Antibody substitutions against the CPS-53 (KpLE1) prophage protein

The target was a small protein from the CPS-53 (KpLE1) prophage of Enterobacteriaceae, or possibly one domain of it. Its binding site combined a helix, the loop following it and several nearby strands.

Target sequence: MNYIYSATTNSFYPLEMKEDYTQADSWPDDAIEVDEQVYIEFSGLPPKGKIRIAGENGFPAWSEIPPPNT

The binder was an antibody Fv with a heavy chain (HC) and a light chain (LC), each numbered sequentially here.

Starting design: VH: EVQLLESGGGVVQPGGSLRLSCAASGFRFNLYDMNWVRQAPGRGLEWVSAISPLGKYTYYADSVKGRFTISRDNSKNTLYLQMNSLRAEDTAVYYCAKLYSRTGGGPDIFYLDYWGQGTLVTVSS VL: DIVMTQSPLSLPVTPGEPASISCRSSQSLVDIGGINRLDWYLQKPGQSPQLLIYLASNRASGVPDRFSGSGSGTDFTLKISRVEAEDVGVYYCMQPLEWPLTFGQGTRLEIK

This is the structural model for those sequences.
């Protein structure tokens, strides 16, 4: 309810702090409002083997962490 | 004021069971991963278990997997640890700890910011 | 699981002198974004642990500037520039890179 997500920064921002971030020139241009449950699911330490990425329609998603390279 | 208050510790024989509780107040409980960390007498800290904010994911140390079950009741702001098939090596002070999380304005930050006072579990014959 | 190894395990120090504690991890603590995910905690006698340093080098609120953290990858160091009596306790490194969270064995700092 009170959060936005930015796919560009892959980060969440409290909506109530919009003015503070804007004064610091750090409010993202691609902000979308997200339900609090989306914030809660994707803002914590990722599940084992996963990382948060920008998913479809500008919403966060979990992706598998790539295995060590060749 | 953030408070975490553990209870339910006691003396139990090997093979017995105990249920620990951690009452949380002063913060929005349902926003944070919650953890159990234990410390055997005279020994170091050992992480035991964690549960995600809404209970979707649970994690256990190998030493307790299959014997301990973590759960939470967000309507009561309470974290639980059901301990079954207790062994002497489970003797420890058990701490409840909150995992702080923050995103935005830089790298994501995670650390254990608040700990309870602990509850003593003694497993002896 | 990521194994965390501290040295020394016991550290007697004369007041006013520096102290240095090492922490090694069994695998890199650098996340995909290049950030070293290593925290330091202090457990004073009779107390619960408290955060000192996060992300390898950032002091937590209220932590005196005589404490500093450094290192990267698998090798990390906590330094106290001038040890005071209130610094007595057990210091732990911990990795919040992935589940399960894991601690070092602890370094017991004592005044000699």
């Amino acid at each position: 309810m009170n959060y936005i997500y930015s796919a560009t920064t892959n980060s969440f921002y409290p909506l109530e702090m919009k003015e503070d971030y804007t004064q610091a020139d750090s409010w993202p241009d691609d902000a979308i409002e997200v339900d609090e449950q989306v914030y809660i699911e994707f803002s914590g330490l990722p599940p084992k083997g996963k990382i948060r990425i920008a998913g479809e329609n500008g919403f966060p998603a979990w992706s598998e962490i790539p295995p060590p390279n060749t | 004021e953030v408070q975490l208050l553990e209870s339910g510790g006691g003396v139990v024989q090997p093979g017995g069971s105990l249920r620990l509780s951690c009452a949380a107040s002063g913060f929005r409980f349902n926003l944070y991963d919650m953890n159990w960390v234990r410390q055997a007498p005279g020994r170091g800290l050992e992480w035991v278990s964690a549960i995600s904010p809404l209970g979707k994911y649970t994690y256990y140390a190998d030493s307790v997997k299959g014997r301990f079950t973590i759960s939470r009741d967000n309507s009561k702001n309470t974290l639980y640890l059901q301990m079954n098939s207790l062994r002497a090596e489970d003797t420890a002070v058990y701490y409840c700890a909150k995992l702080y999380s923050r995103t935005g304005g830089g790298p994501d930050i995670f650390y254990l910011d608040y700990w309870g006072q602990g509850t003593l579990v003694t497993v002896s014959s | 699981d990521i194994v965390m190894t501290q040295s020394p395990l016991s550290l007697p120090v004369t007041p006013g002198e520096p102290a240095s504690i090492s922490c090694r991890s069994s695998q890199s603590l650098v996340d995909i974004g290049g950030i070293n995910r290593l925290d330091w905690y202090l457990q004073k006698p009779g107390q619960s642990p408290q955060l000192l340093i996060y992300l390898a080098s950032n002091r937590a609120s209220g932590v005196p500037d005589r404490f500093s953290g450094s290192g990267s990858g698998t090798d990390f160091t906590l330094k106290i520039s001038r040890v005071e009596a209130e610094d007595v306790g057990v210091y732990y490194c911990m990795q919040p890179l992935e589940w399960p969270l894991t601690f070092g064995q602890g370094t017991r700092l004592e005044i000699k």

On the target, the helix presented E36, Y39, I40, E41 and S43, the loop ran from G44 to K48, and the strands supplied Y3, F12, I51 and R52. Residues without an HC or LC label belong to the target. Every structure and binding effect described here came from computation, and none was measured.

Round 1. The opening substitutions were T to S at HC position 103, in CDR-H3, and I to Y at LC position 32, in CDR-L1. The threonine had hydrogen-bonded to the backbone of F12 and rested against S43, while the isoleucine had touched I51. The pair was predicted to bind better than the start and became the running best. HC S103 kept the hydrogen bond and now lay against F12, and LC Y32 reached I65 as well as I51. The larger ring may have covered more of that hydrophobic patch, but either substitution could have supplied the gain.

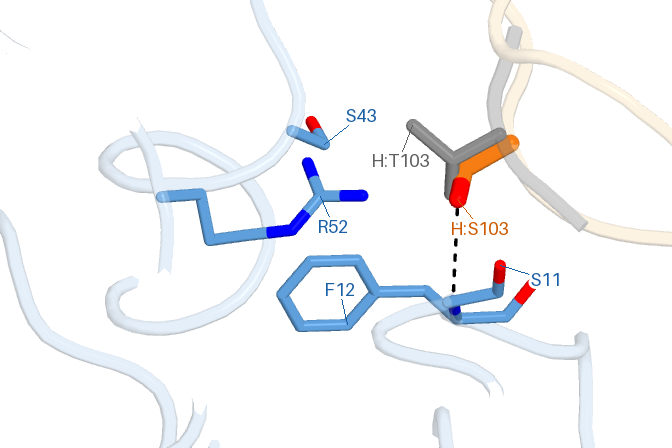
HC T to S at position 103 near target S11, F12, S43 and R52, with the old side chain gray, the new one orange and target residues blue. Only one of the repeated predictions is pictured each time, with dashes for its possible hydrogen bonds; only those that persist from model to model count as bonds in the text.

Round 2. Next came S to K at HC position 101, where the serine in CDR-H3 had only grazed S43. Predicted binding was far better, and the lysine was carried forward. It lay along Y39 and S43 and formed a hydrogen bond to S43. Lysine has a flexible hydrocarbon stem with an amino group at its tip, so it probably supplied both packing and a polar contact across a gap that serine was too short to fill.

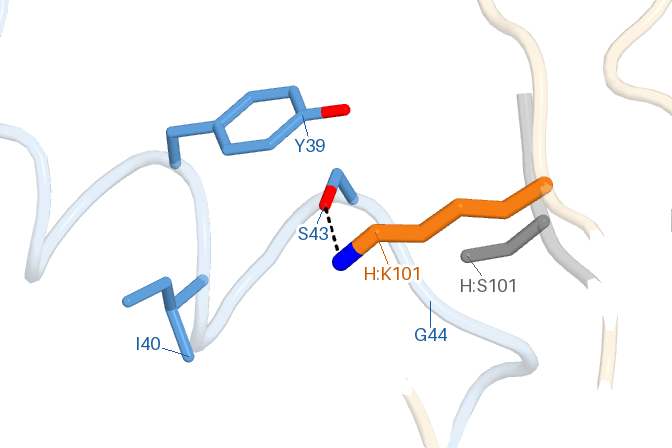
HC S to K at position 101, with target Y39, I40, S43 and G44.

Round 3. This round combined L to Y at HC position 31, in CDR-H1, with P to L at LC position 96, in CDR-L3. The leucine had sat against E36 and I40, and the proline had just brushed L45. Together they were predicted to bind better, and both entered the running best. HC Y31 spread across Y3, E36, Y39 and I40 and hydrogen-bonded to E36, while LC L96 stayed marginal. Nearby, HC L99 gained contact with L45, and LC W99 with P47 and the backbone of P46. The ring's wider coverage was a plausible cause, though removing the proline might also have helped CDR-L3 settle.

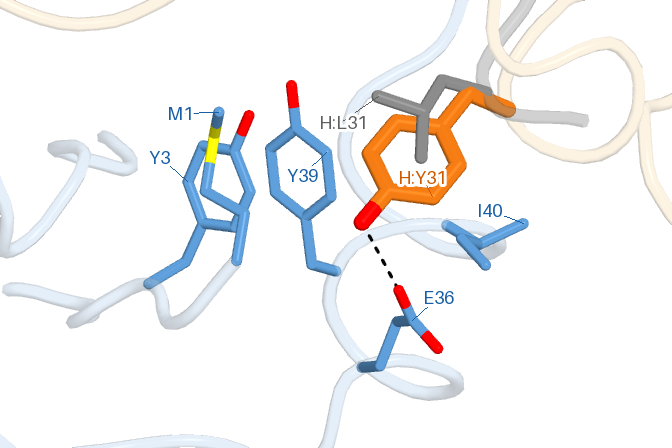
HC L to Y at position 31, with target Y3, E36, Y39 and I40.

Round 4. The substitutions were D to W at HC position 108 and L to I at LC position 101. The aspartate, in CDR-H3, had formed a salt bridge with R52, and the leucine, in CDR-L3, had made glancing contact with L45. This design was predicted to bind worse and was set aside. HC W108 met F12, S43 and R52 and hydrogen-bonded to the backbone of N10, and HC G105 gained bonds to S11 and Y13. However, the salt bridge was gone, LC I101 had no lasting contact, and LC W99 lost P47. The added contacts may not have repaid the lost charge pair, although neither substitution was tested alone.

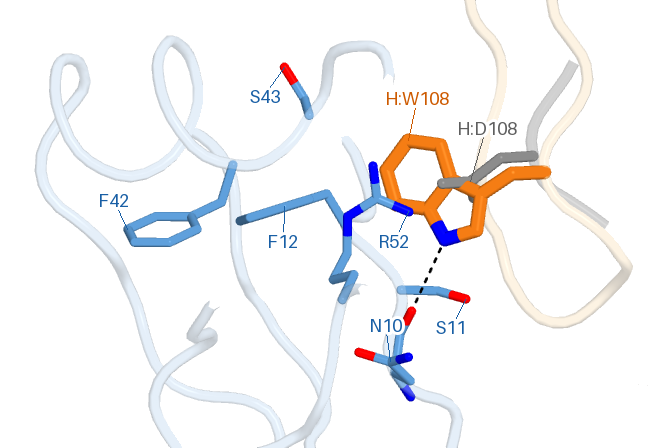
HC D to W at position 108, with target N10, F12, S43 and R52.

Round 5. Tryptophan went into both chains, as G to W at HC position 104 and Y to W at LC position 32. The glycine, in CDR-H3, had made a backbone-to-backbone hydrogen bond with F12, and the tyrosine by then lay against I51 and P66. The prediction was for worse binding, so neither was kept. LC W32 retained its neighbours and added I65. HC W104 reached P14 and M17, but its bond to F12 disappeared, and HC S103 also lost its hold on F12. This suggested that CDR-H3 had been displaced from the strand.

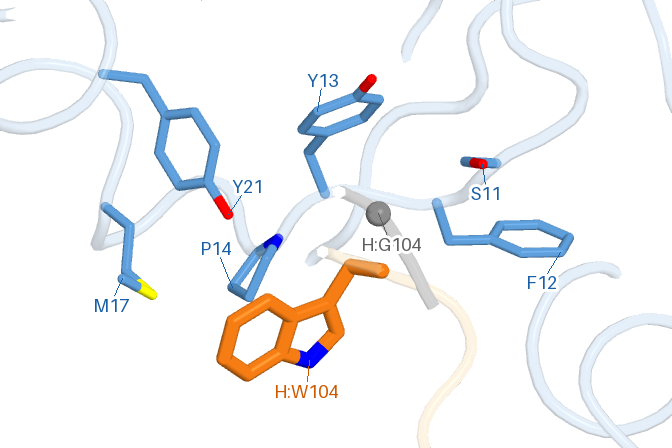
HC G to W at position 104, with target F12, Y13, P14 and M17.

Round 6. The same glycine, bonded to the F12 backbone, was changed on its own, G to I at HC position 104. The variant was predicted to bind worse, leaving the running best in place. HC I104 touched P14, but positions 103 and 104 again let go of F12, and HC K101 lost Y39 while gaining a bond to the I40 backbone. Glycine takes little space and allows backbone angles that other residues resist. Either property could explain why both bulky replacements broke the pairing with the strand.

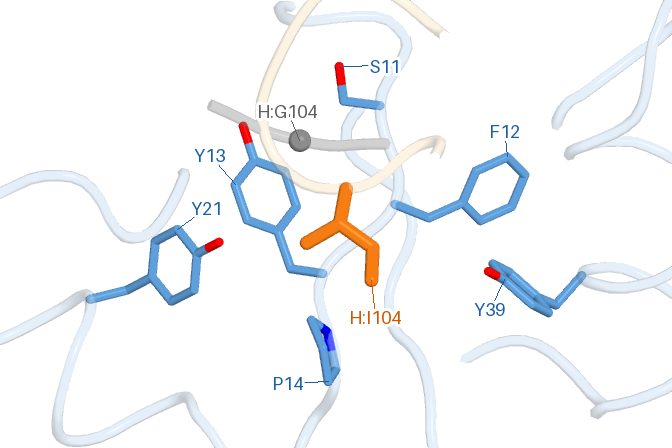
HC G to I at position 104, with target F12, Y13, P14 and Y39.

Round 7. Here L to G at HC position 54, in CDR-H2, accompanied S to N at HC position 103. The leucine had leaned on I40, and the serine had touched F12 and bonded to its backbone. Predicted binding stayed about the same, and the running best stood. HC G54 no longer engaged the target. HC N103 remained against F12 but hydrogen-bonded instead to Y39 and the S43 backbone, and HC G105 gained a bond to S11. Either both changes mattered little, or the new polar contacts offset the lost packing.

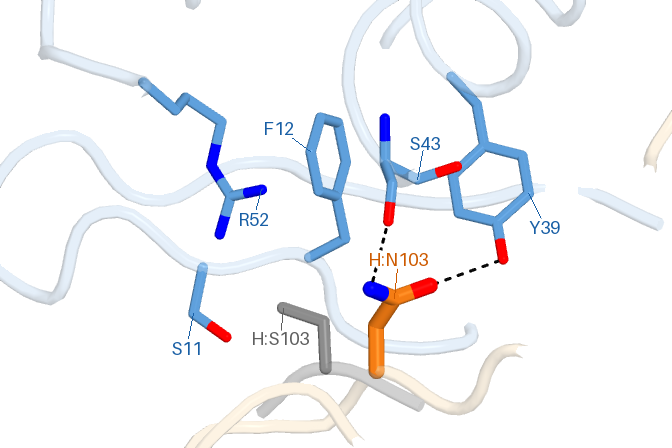
HC S to N at position 103, with target F12, Y39 and S43.

Round 8. The substitution Y to F at HC position 31 removed the hydroxyl from a ring that had covered Y3, E36, Y39 and I40 and hydrogen-bonded to E36. It made no appreciable difference to predicted binding, and the tyrosine stayed. HC F31 touched the same residues without the hydrogen bond. Whatever this position contributed therefore seemed to come mainly from the ring, perhaps because water can satisfy an exposed glutamate about as well as a hydroxyl can.

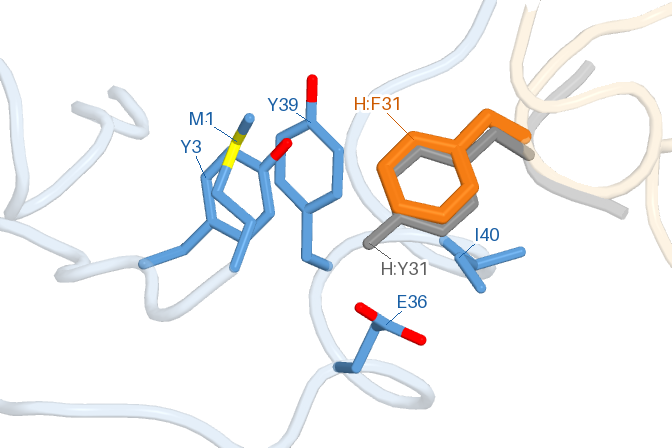
HC Y to F at position 31, with target Y3, E36, Y39 and I40.

Round 9. With K to Y at HC position 101, a ring replaced the lysine that had run along Y39 and S43 and bonded to S43. The result was predicted to bind worse and was dropped. HC Y101 touched Y39, S43 and G44 but made no hydrogen bond, and HC L99 lost contact with L45. With both serine and tyrosine falling short, the position appeared to need reach, flexibility and a well-placed polar tip. Lysine's positive charge may also have suited this generally acidic target.

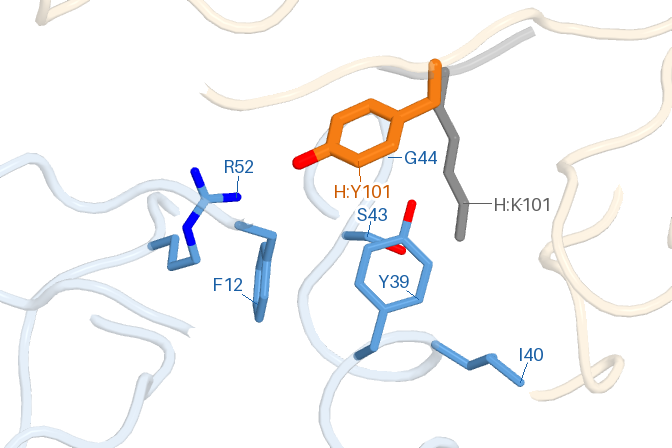
HC K to Y at position 101, with target Y39, S43 and G44.

Round 10. This round paired N to Q at HC position 30, in CDR-H1, with Y to F at LC position 32. The asparagine had only skimmed I40, while the tyrosine had rested on I51 and P66. The design was predicted to bind about as well as the running best and was not adopted. HC Q30 remained peripheral, and LC F32 kept the tyrosine's contacts. The hydroxyl seemed unnecessary, as one might expect on a nonpolar patch.

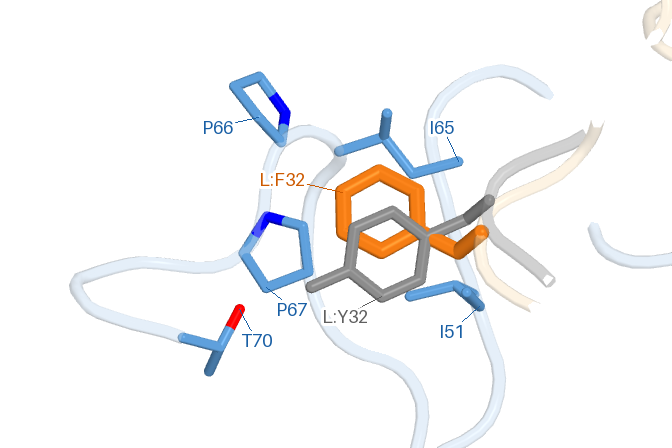
LC Y to F at position 32, with target I51, I65 and P66.

Round 11. The asparagine at the edge of I40 was then changed alone, N to H at HC position 30. Again predicted binding was essentially unchanged, and the asparagine was retained. HC H30 made only faint contact with E36 and I40, while HC R28 lost its salt bridge to E36. That the loss carried no evident cost suggested that this charge pair contributed little.

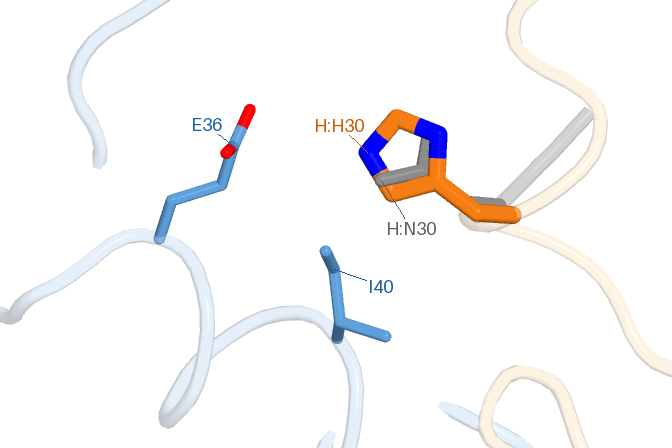
HC N to H at position 30, with target E36 and I40.

Round 12. Charges changed at two places, through D to R at HC position 33, in CDR-H1, and K to L at HC position 56, in CDR-H2. The aspartate had lightly touched L45, and the lysine had formed a salt bridge with E41. This combination was predicted to bind far worse and was discarded. The antibody could not be placed reliably on the target, so there were no new contacts to interpret. A long, charged arginine might have crowded L45, and leucine could not have paired with E41, but the cause remained unresolved.

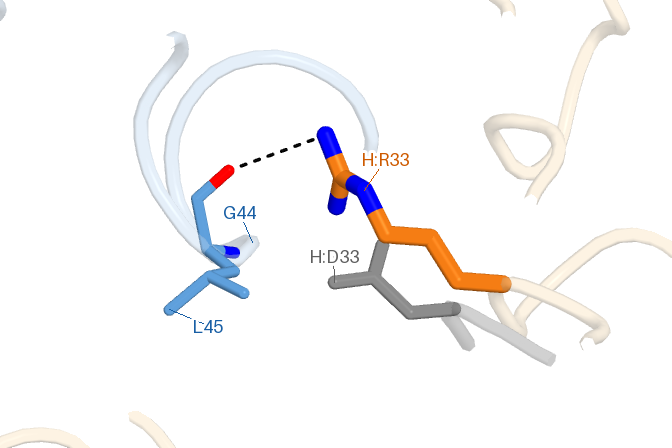
HC D to R at position 33, with target G44 and L45.

Round 13. The substitutions were Y to W at HC position 57, in CDR-H2, and Y to M at LC position 32. The HC tyrosine had lain against P47, and the LC tyrosine against I51 and P66. The predictions showed no real change in binding, so both tyrosines remained. HC W57 added K50, LC M32 added I65, and HC Y59 gained a bond to the K48 backbone. These extra contacts brought no net benefit, and LC position 32 apparently did not require an aromatic ring.

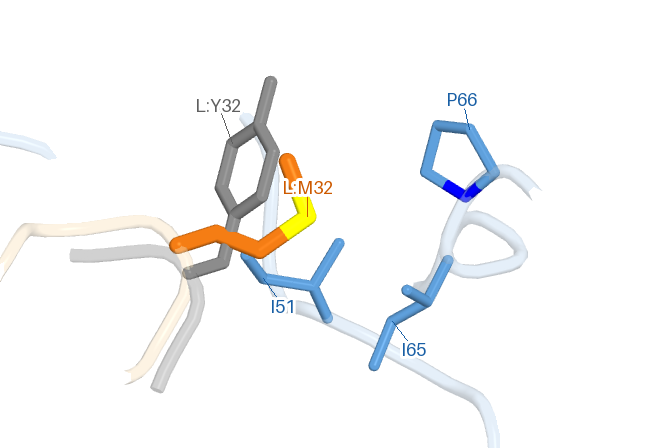
LC Y to M at position 32, with target I51, I65 and P66.

Round 14. The substitution S to G at HC position 103 removed a side chain from a residue that had touched F12 and bonded to its backbone. Binding was predicted to be much the same, and the serine was kept. HC G103 lost the bond and hardly met F12, while HC G105 gained a backbone bond to S11. The serine thus looked dispensable, possibly because the loop could find another hold on the strand.

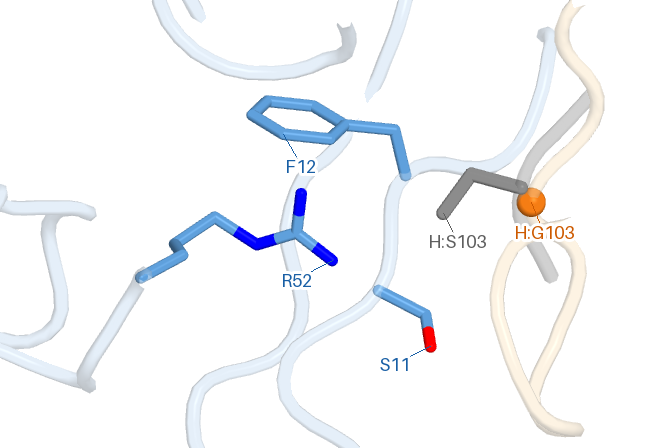
HC S to G at position 103, with target S11, F12 and R52.

Round 15. The substitution L to E at LC position 101 introduced a charge where leucine had been in slight contact with L45. It left predicted binding about level and was not taken up. LC E101 was equally marginal, and elsewhere LC W99 lost P47 while HC Y59 bonded to the K48 backbone. The position probably lay too far from the target for its chemistry to matter much.

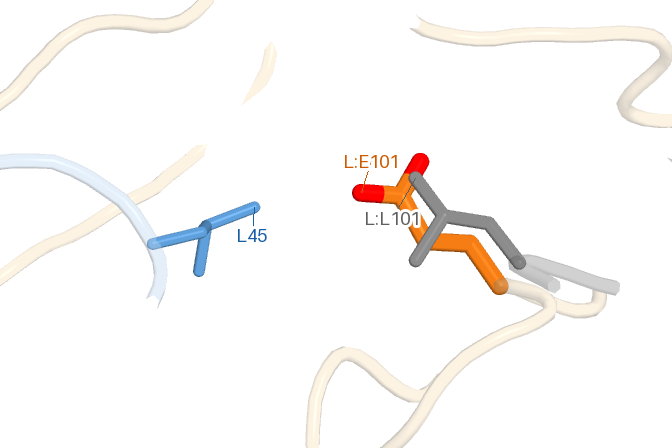
LC L to E at position 101, with target L45.

The overall best was the design from round 3, carrying HC Y31, K101 and S103 with LC Y32 and L96. It was predicted to bind far better than the start, and its interface was modelled with confidence.

Final design: VH: EVQLLESGGGVVQPGGSLRLSCAASGFRFNYYDMNWVRQAPGRGLEWVSAISPLGKYTYYADSVKGRFTISRDNSKNTLYLQMNSLRAEDTAVYYCAKLYKRSGGGPDIFYLDYWGQGTLVTVSS VL: DIVMTQSPLSLPVTPGEPASISCRSSQSLVDYGGINRLDWYLQKPGQSPQLLIYLASNRASGVPDRFSGSGSGTDFTLKISRVEAEDVGVYYCMQLLEWPLTFGQGTRLEIK

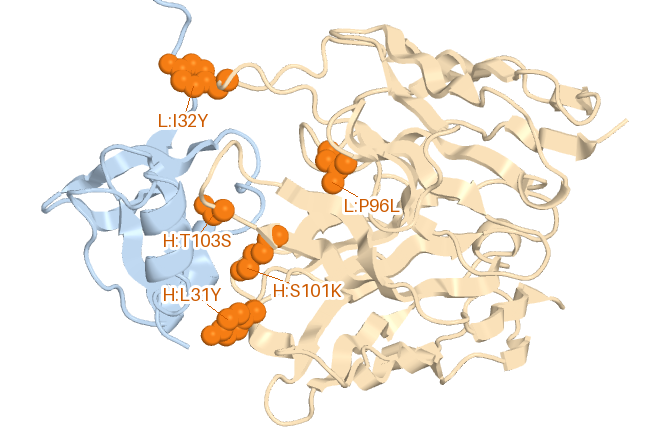
The whole final complex, with the target pale blue, the binder pale orange and side chains that differ from the start shown as orange spheres.

For this target, the predictions favored a long, flexible side chain with a polar tip at HC position 101, where lysine met Y39 and S43, and glycine at HC position 104, paired with the F12 backbone. They were also consistent with an aromatic ring at HC position 31 over Y3 and the helix, and a sizeable hydrophobic residue at LC position 32 beside I51. HC L99, F110 and Y57 and LC W99 covered the loop from G44 to K48, though of these only HC Y57 was varied. HC positions 30 and 103 and LC position 101 appeared tolerant.

The predictions disfavored bulk at HC position 104 and tyrosine at HC position 101, even though both made new contacts. On less direct evidence from paired substitutions, they also favored keeping the salt bridges from HC D108 to R52 and from HC K56 to E41, and avoiding arginine at HC position 33.